Researcher: The target is a UPF0033 domain-containing protein, with this sequence: MPTLCPTLIEQLDTPTLEFIHDNIKNAEDATISAFFDTRGMLCPMPLLKAKIALRSVADGESLYLVASDKNSQTDLVAFCQKNHMGVQTWQSGDAHNTENCFHFIITKIGAKKASV

The starting minibinder is: GREIVLETPIVNGVARFELPPLPEGLYTLIIDLIDRNGRRRRLQMEVPSDVLEDELIVRDNAVIARVRFRLN

All structures here are computed rather than measured, as is every verdict on whether a substitution strengthens binding, weakens it or leaves it alone.

The first round is M to V at binder position 45, in strand 4, with no reliable starting pose to show what the methionine touches. Is it harmful or helpful?

Modeller: Neither; it is predicted to be roughly neutral. The binder still cannot be placed with confidence, and the starting design stays.

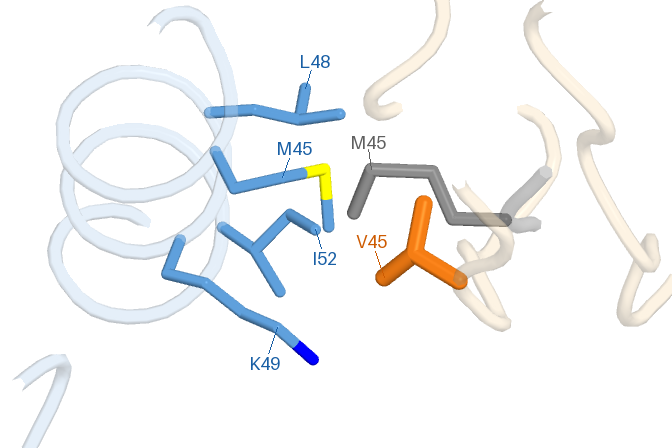
M to V at binder position 45, with the old side chain in gray, the new one in orange and target M45, L48, K49 and I52 in blue. Here and below, any dashes link polar atoms that lie close in one sampled model; the text follows the consensus of the predictions, so the two can differ.

Researcher: Binder I57, in strand 5, likewise has no trustworthy contacts yet. Would I to V at position 57 hurt binding?

Modeller: No, it is predicted to have no real effect. The valine rests against target L47 and D75, but brings no advantage and is not kept.

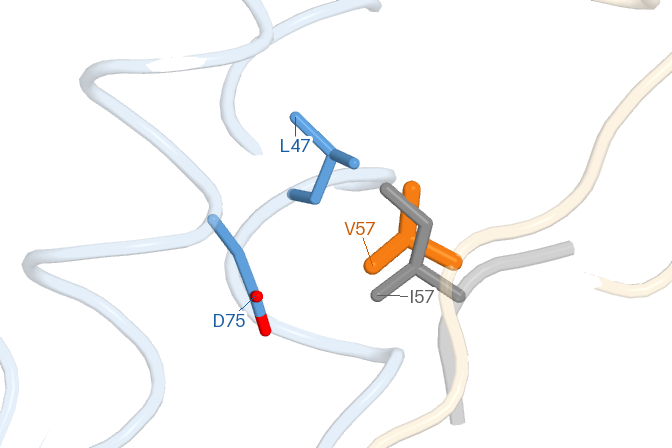
I to V at position 57, with target L47 and D75.

Researcher: What verdict would you give D to N at position 60, a loop residue whose contacts are also uncertain?

Modeller: Favourable; predicted binding goes up, and this becomes the best design so far. N60 forms a hydrogen bond to the backbone of target C43. An amide can donate a hydrogen bond where a charged aspartate cannot, and costs less to take out of water, which may explain the gain.

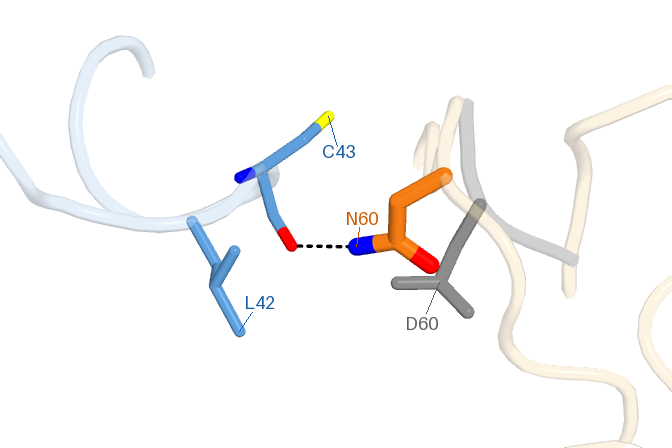
D to N at position 60, with target L42 and C43.

Researcher: Binder I57 now lies against target D75. With I to H at position 57, is binding less or more avid than in the best design so far?

Modeller: About equally avid in the prediction, so isoleucine stays. Histidine keeps the contact and hydrogen bonds to D75, while binder E55 gains a salt bridge with target K82. These polar pairings may only repay the cost of displacing water.

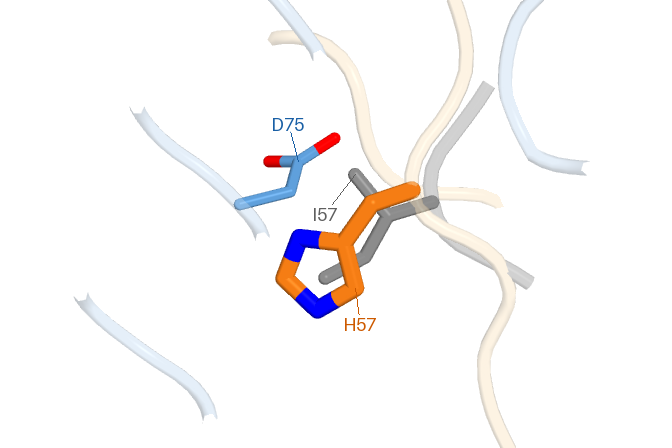
I to H at position 57, with target D75.

Researcher: Binder L43, in strand 4, touches target M45. Would one anticipate poorer binding from L to W at position 43?

Modeller: Yes, weaker binding is anticipated, and leucine stays. The binder no longer has a dependable pose, perhaps because the large indole ring cannot fit beside the target methionine.

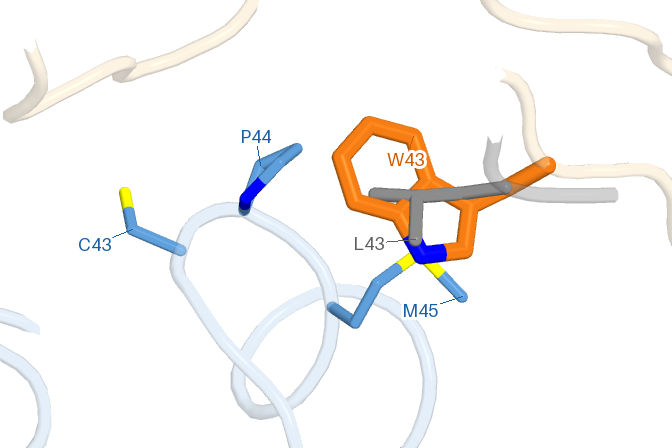
L to W at position 43, with target C43, P44 and M45.

Researcher: Does L to V at position 43 improve complementarity at that same contact with target M45?

Modeller: No, predicted binding is essentially unchanged, and the substitution is not kept. Valine still reaches target M45, and binder E55 pairs with target K82. The position seems to accept a smaller aliphatic side chain more readily than a bulky ring.

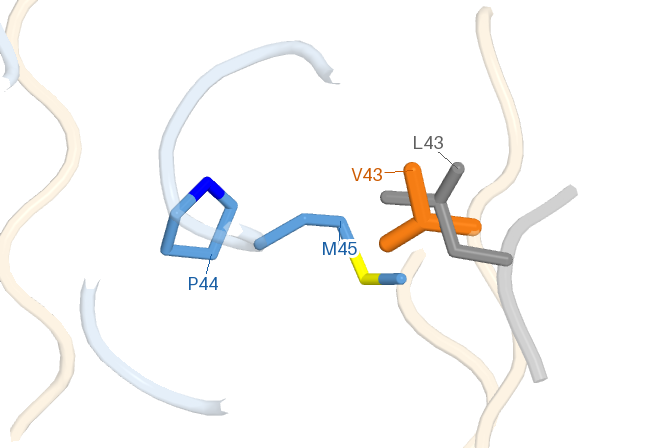
L to V at position 43, with target P44 and M45.

Researcher: Binder V51 sits in a loop against target K51 and I52. Is V to M at position 51 harmful or helpful?

Modeller: Harmful, according to the prediction, so valine stays. The placement of the binder becomes uncertain. Methionine is also hydrophobic, which suggests that the compact shape of valine matters here.

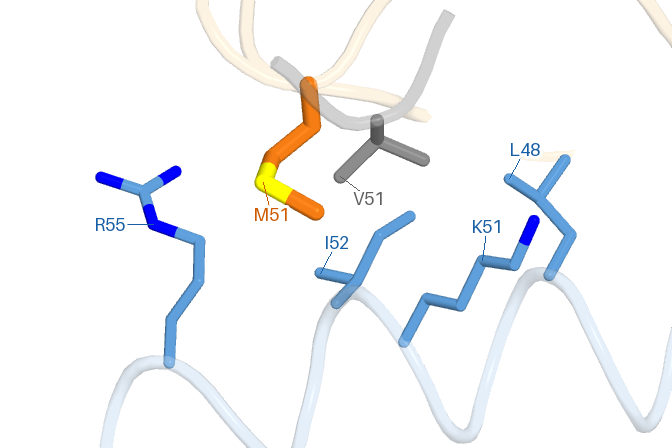
V to M at position 51, with target L48, K51, I52 and R55.

Researcher: This round combines Q to F at position 44 and M to L at position 45, in strand 4. Binder Q44 only grazes target M45, while binder M45 meets target M45, L48 and K49. Would the pair hurt?

Modeller: No, little effect is expected, and neither is kept. F44 remains at the fringe of target M45, and L45 contacts target M45, L48 and I52. One hydrophobic arrangement probably replaces a comparable one.

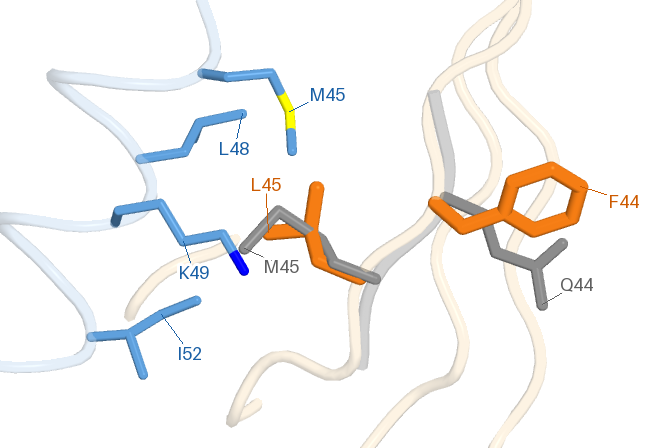
M to L at position 45 and Q to F at position 44, with target M45, L48, K49 and I52.

Researcher: Binder V58, in strand 5, just brushes target C43 and P44. What is your verdict on V to I at position 58?

Modeller: Very favourable; predicted binding rises sharply, making this the best design so far. I58 packs against target P44. Elsewhere, binder V51 gains a backbone hydrogen bond to target K51 and binder R59 meets target C43, though binder V47 loses its packing against target I52. The extra carbon plausibly fills a gap beside the proline ring and helps seat the whole binder.

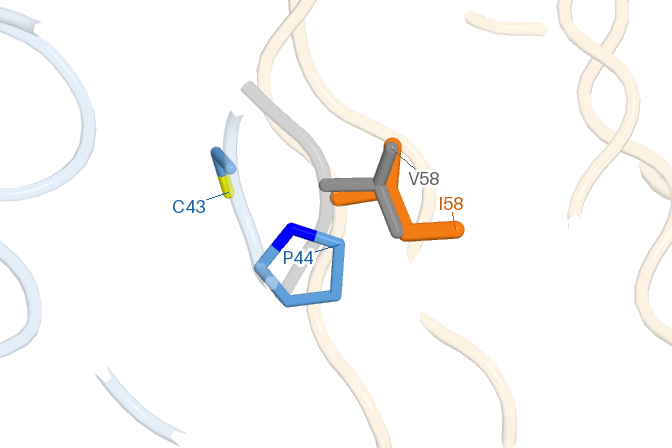
V to I at position 58, with target C43 and P44.

Researcher: Binder V51 now has that hydrogen bond as well as its contacts with target K51 and I52. Does V to E at position 51 make the design bind less or more avidly?

Modeller: Far less avidly, as modelled, and it is discarded. No reliable pose remains. Despite the nearby lysine, glutamate probably puts a charge where a small nonpolar group needs to nestle.

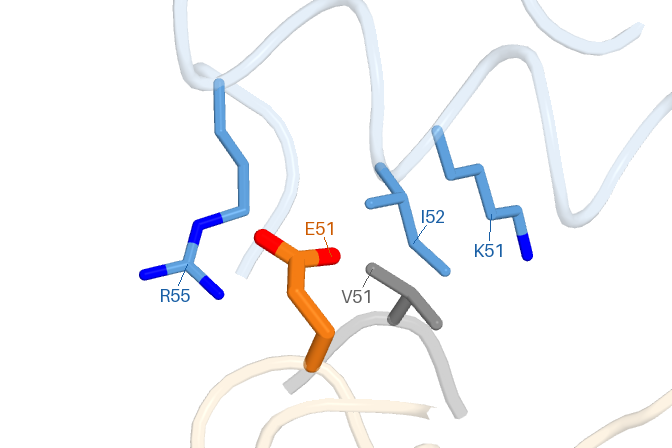
V to E at position 51, with target K51, I52 and R55.

Researcher: Take N to E at position 61, in a loop, with F to M at position 69, in strand 6. Neither old residue touches the target consistently. Would one anticipate weaker binding?

Modeller: No, better binding is anticipated, and both join the best design so far. Neither new residue makes a lasting target contact, although binder V51 now also reaches target L48. The contacts offer no direct explanation, and neither substitution can be credited alone.

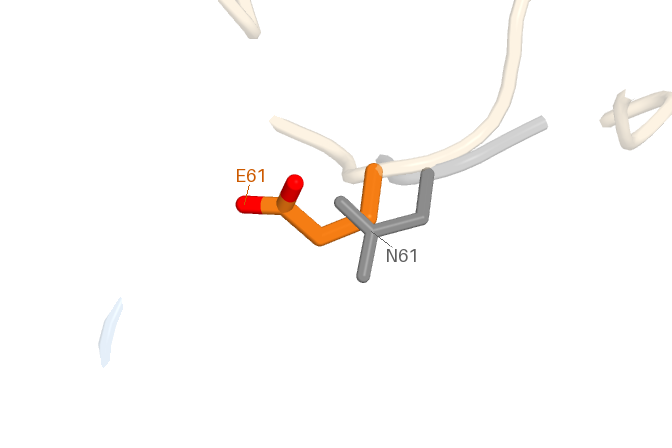
N to E at position 61, with no target residue close enough to be drawn.

Researcher: Binder E53, in a loop, forms a salt bridge with target K51. Does E to H at position 53 improve the fit?

Modeller: No, computed binding is about the same, so glutamate stays. Histidine finds no stable partner and binder V51 loses target L48, while binder E55 pairs with target K82. The original bridge may be worth little, or the new one may compensate.

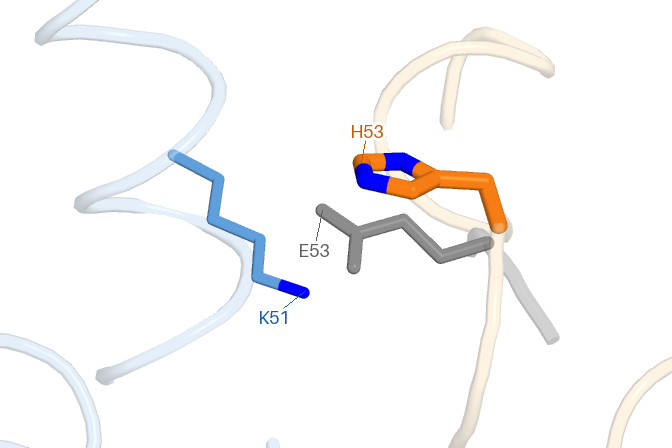
E to H at position 53, with target K51.

Researcher: Binder P48, in strand 4, leans on target I52 and R55. Is P to W at position 48 harmful or helpful?

Modeller: Neither; the prediction is roughly neutral, and proline stays. Tryptophan makes no persistent target contact, and the bridge from binder E55 to target K82 appears again. The proline's packing looks dispensable.

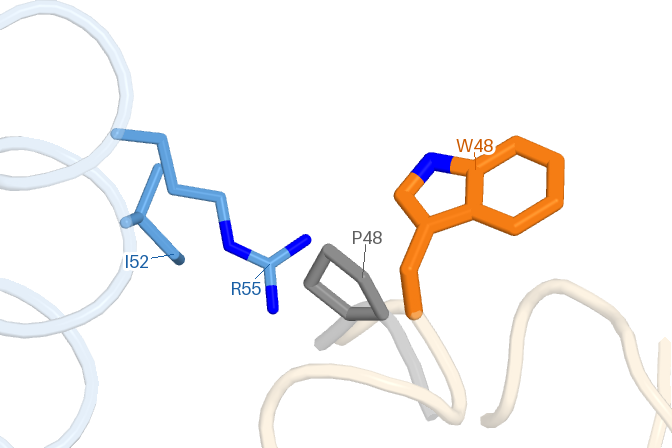
P to W at position 48, with target I52 and R55.

Researcher: Binder D54, in a loop, has no regular partner on the target. Would D to G at position 54 hurt?

Modeller: No, no real effect is predicted, and it is not kept. Glycine has no partner either. Binder E53 loses its bridge to target K51, a further sign that this pairing contributes little.

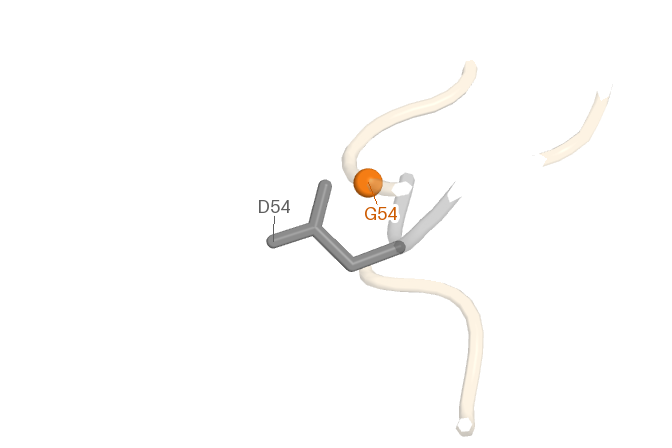
D to G at position 54, with no target residue close enough to be drawn.

Researcher: What verdict would you give M to A at position 45, where the binder's methionine spans target M45, L48 and K49?

Modeller: Neutral; predicted binding is flat, and methionine stays. Alanine retains only the contact with target M45, so the longer side chain's reach apparently adds little.

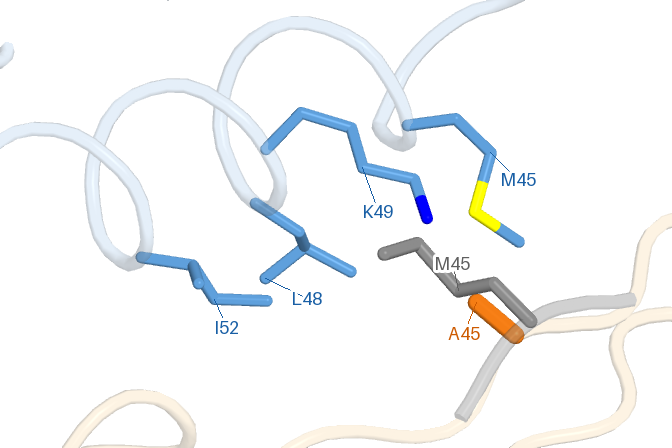
M to A at position 45, with target M45, L48, K49 and I52.

Researcher: Now M to W at position 45 comes with V to M at position 47, also in strand 4. Binder M45 has those same contacts, and V47 only skims target L48. Does this variant bind less or more avidly?

Modeller: Less avidly in the prediction, so both are dropped. W45 lies on target P44 and M45, M47 on target M45, L48 and I52, and binder L52 gains target L48. However, binder L43 loses target M45, binder P48 loses target R55, and binder V51 loses target L48. The added bulk may displace its neighbours, but the blame cannot be assigned to either substitution.

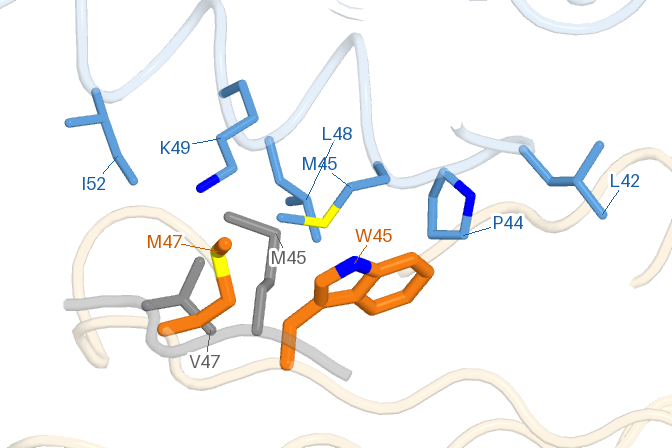
M to W at position 45 and V to M at position 47, with target L42, P44, M45, L48, K49 and I52.

Researcher: Binder V51 sits among target L48, K51 and I52, with its backbone hydrogen bond to K51. Would one anticipate poorer binding from V to Y at position 51?

Modeller: Yes, weaker binding is anticipated, and valine stays. Tyrosine contacts target K51, I52 and R55 and hydrogen bonds to R55, but the L48 contact and the backbone bond are gone. Binder P48 loses target R55 and binder E53 its bridge to target K51, while binder E55 gains one to target K82. The ring seems too large to sit where valine does.

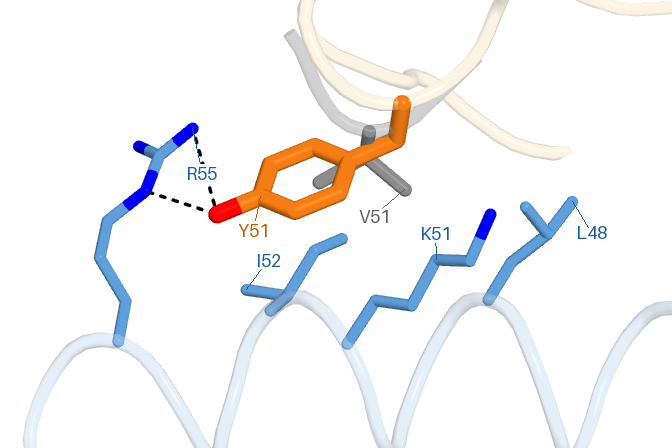
V to Y at position 51, with target L48, K51, I52 and R55.

Researcher: Does V to Y at position 51 together with I to K at position 57 improve complementarity? Binder V51 starts from the same contacts, and I57 is only lightly in touch with target C43, P44 and D75.

Modeller: No, predicted binding worsens greatly, and neither is kept. Y51 touches only target I52 and R55, and K57 stays peripheral, forming no salt bridge with D75. Binder V47 regains target I52, but binder R59 loses target C43. Since tyrosine alone costs less, lysine appears to add harm in this combination, possibly by disturbing the nearby, like-charged R59.

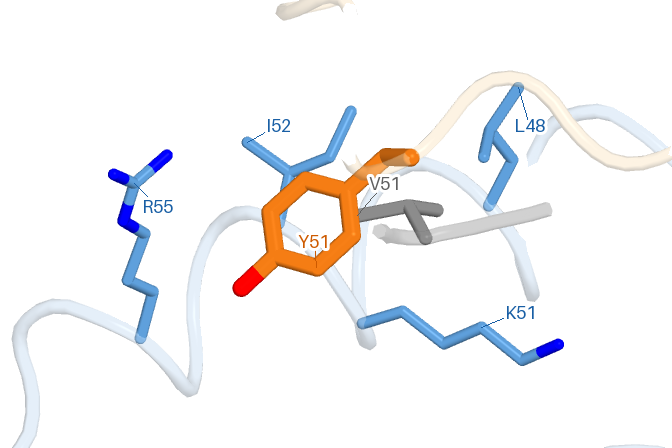
V to Y at position 51, with target L48, K51, I52 and R55.

Researcher: Which design is best overall?

Modeller: The one carrying V to I at position 58, D to N at position 60, N to E at position 61 and F to M at position 69. It is predicted to bind far better than the start, with a confidently modelled interface.

Its sequence is: GREIVLETPIVNGVARFELPPLPEGLYTLIIDLIDRNGRRRRLQMEVPSDVLEDELIIRNEAVIARVRMRLN

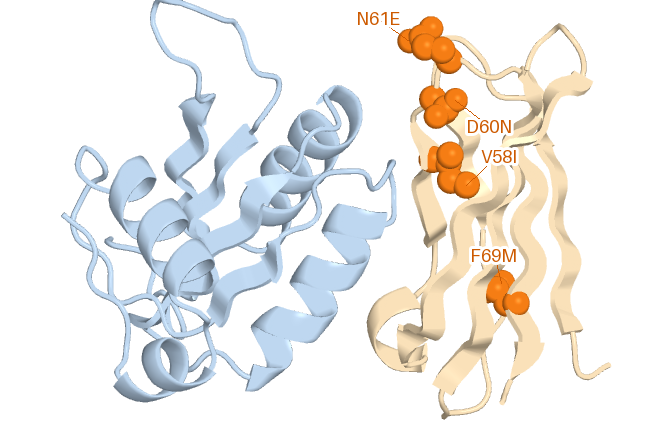
The whole final complex, with the target in pale blue, the binder in pale orange and the side chains that differ from the start as orange spheres.

Researcher: What does this target want from a binder?

Modeller: The predictions favour closely fitted aliphatic side chains at two sites: isoleucine at binder position 58 against target P44, and valine at position 51 among target L48, K51 and I52. They also prefer asparagine to aspartate at position 60, although its hydrogen bond is not among the final contacts, and favour E61 and M69 as a pair, for unclear reasons.

Binder L43 covers target L42 and M45, and valine serves about as well there. Binder R59 contacts target C43, N71 and T74, with a backbone hydrogen bond to N71 and a salt bridge to D75. Binder I31 and L56 also meet target P44, binder R41 meets target L42, and binder D50 pairs with target R55, but none of these, nor R59, is tested by substitution. Binder M45, P48 and E53 touch the target yet tolerate replacement.

The predictions argue against long, charged or aromatic residues at position 51, especially tyrosine combined with lysine at 57, and against tryptophan at 43 or added bulk at 45 and 47 together. They favour filling a small gap while preserving the surrounding fit over simply adding larger side chains or more salt bridges.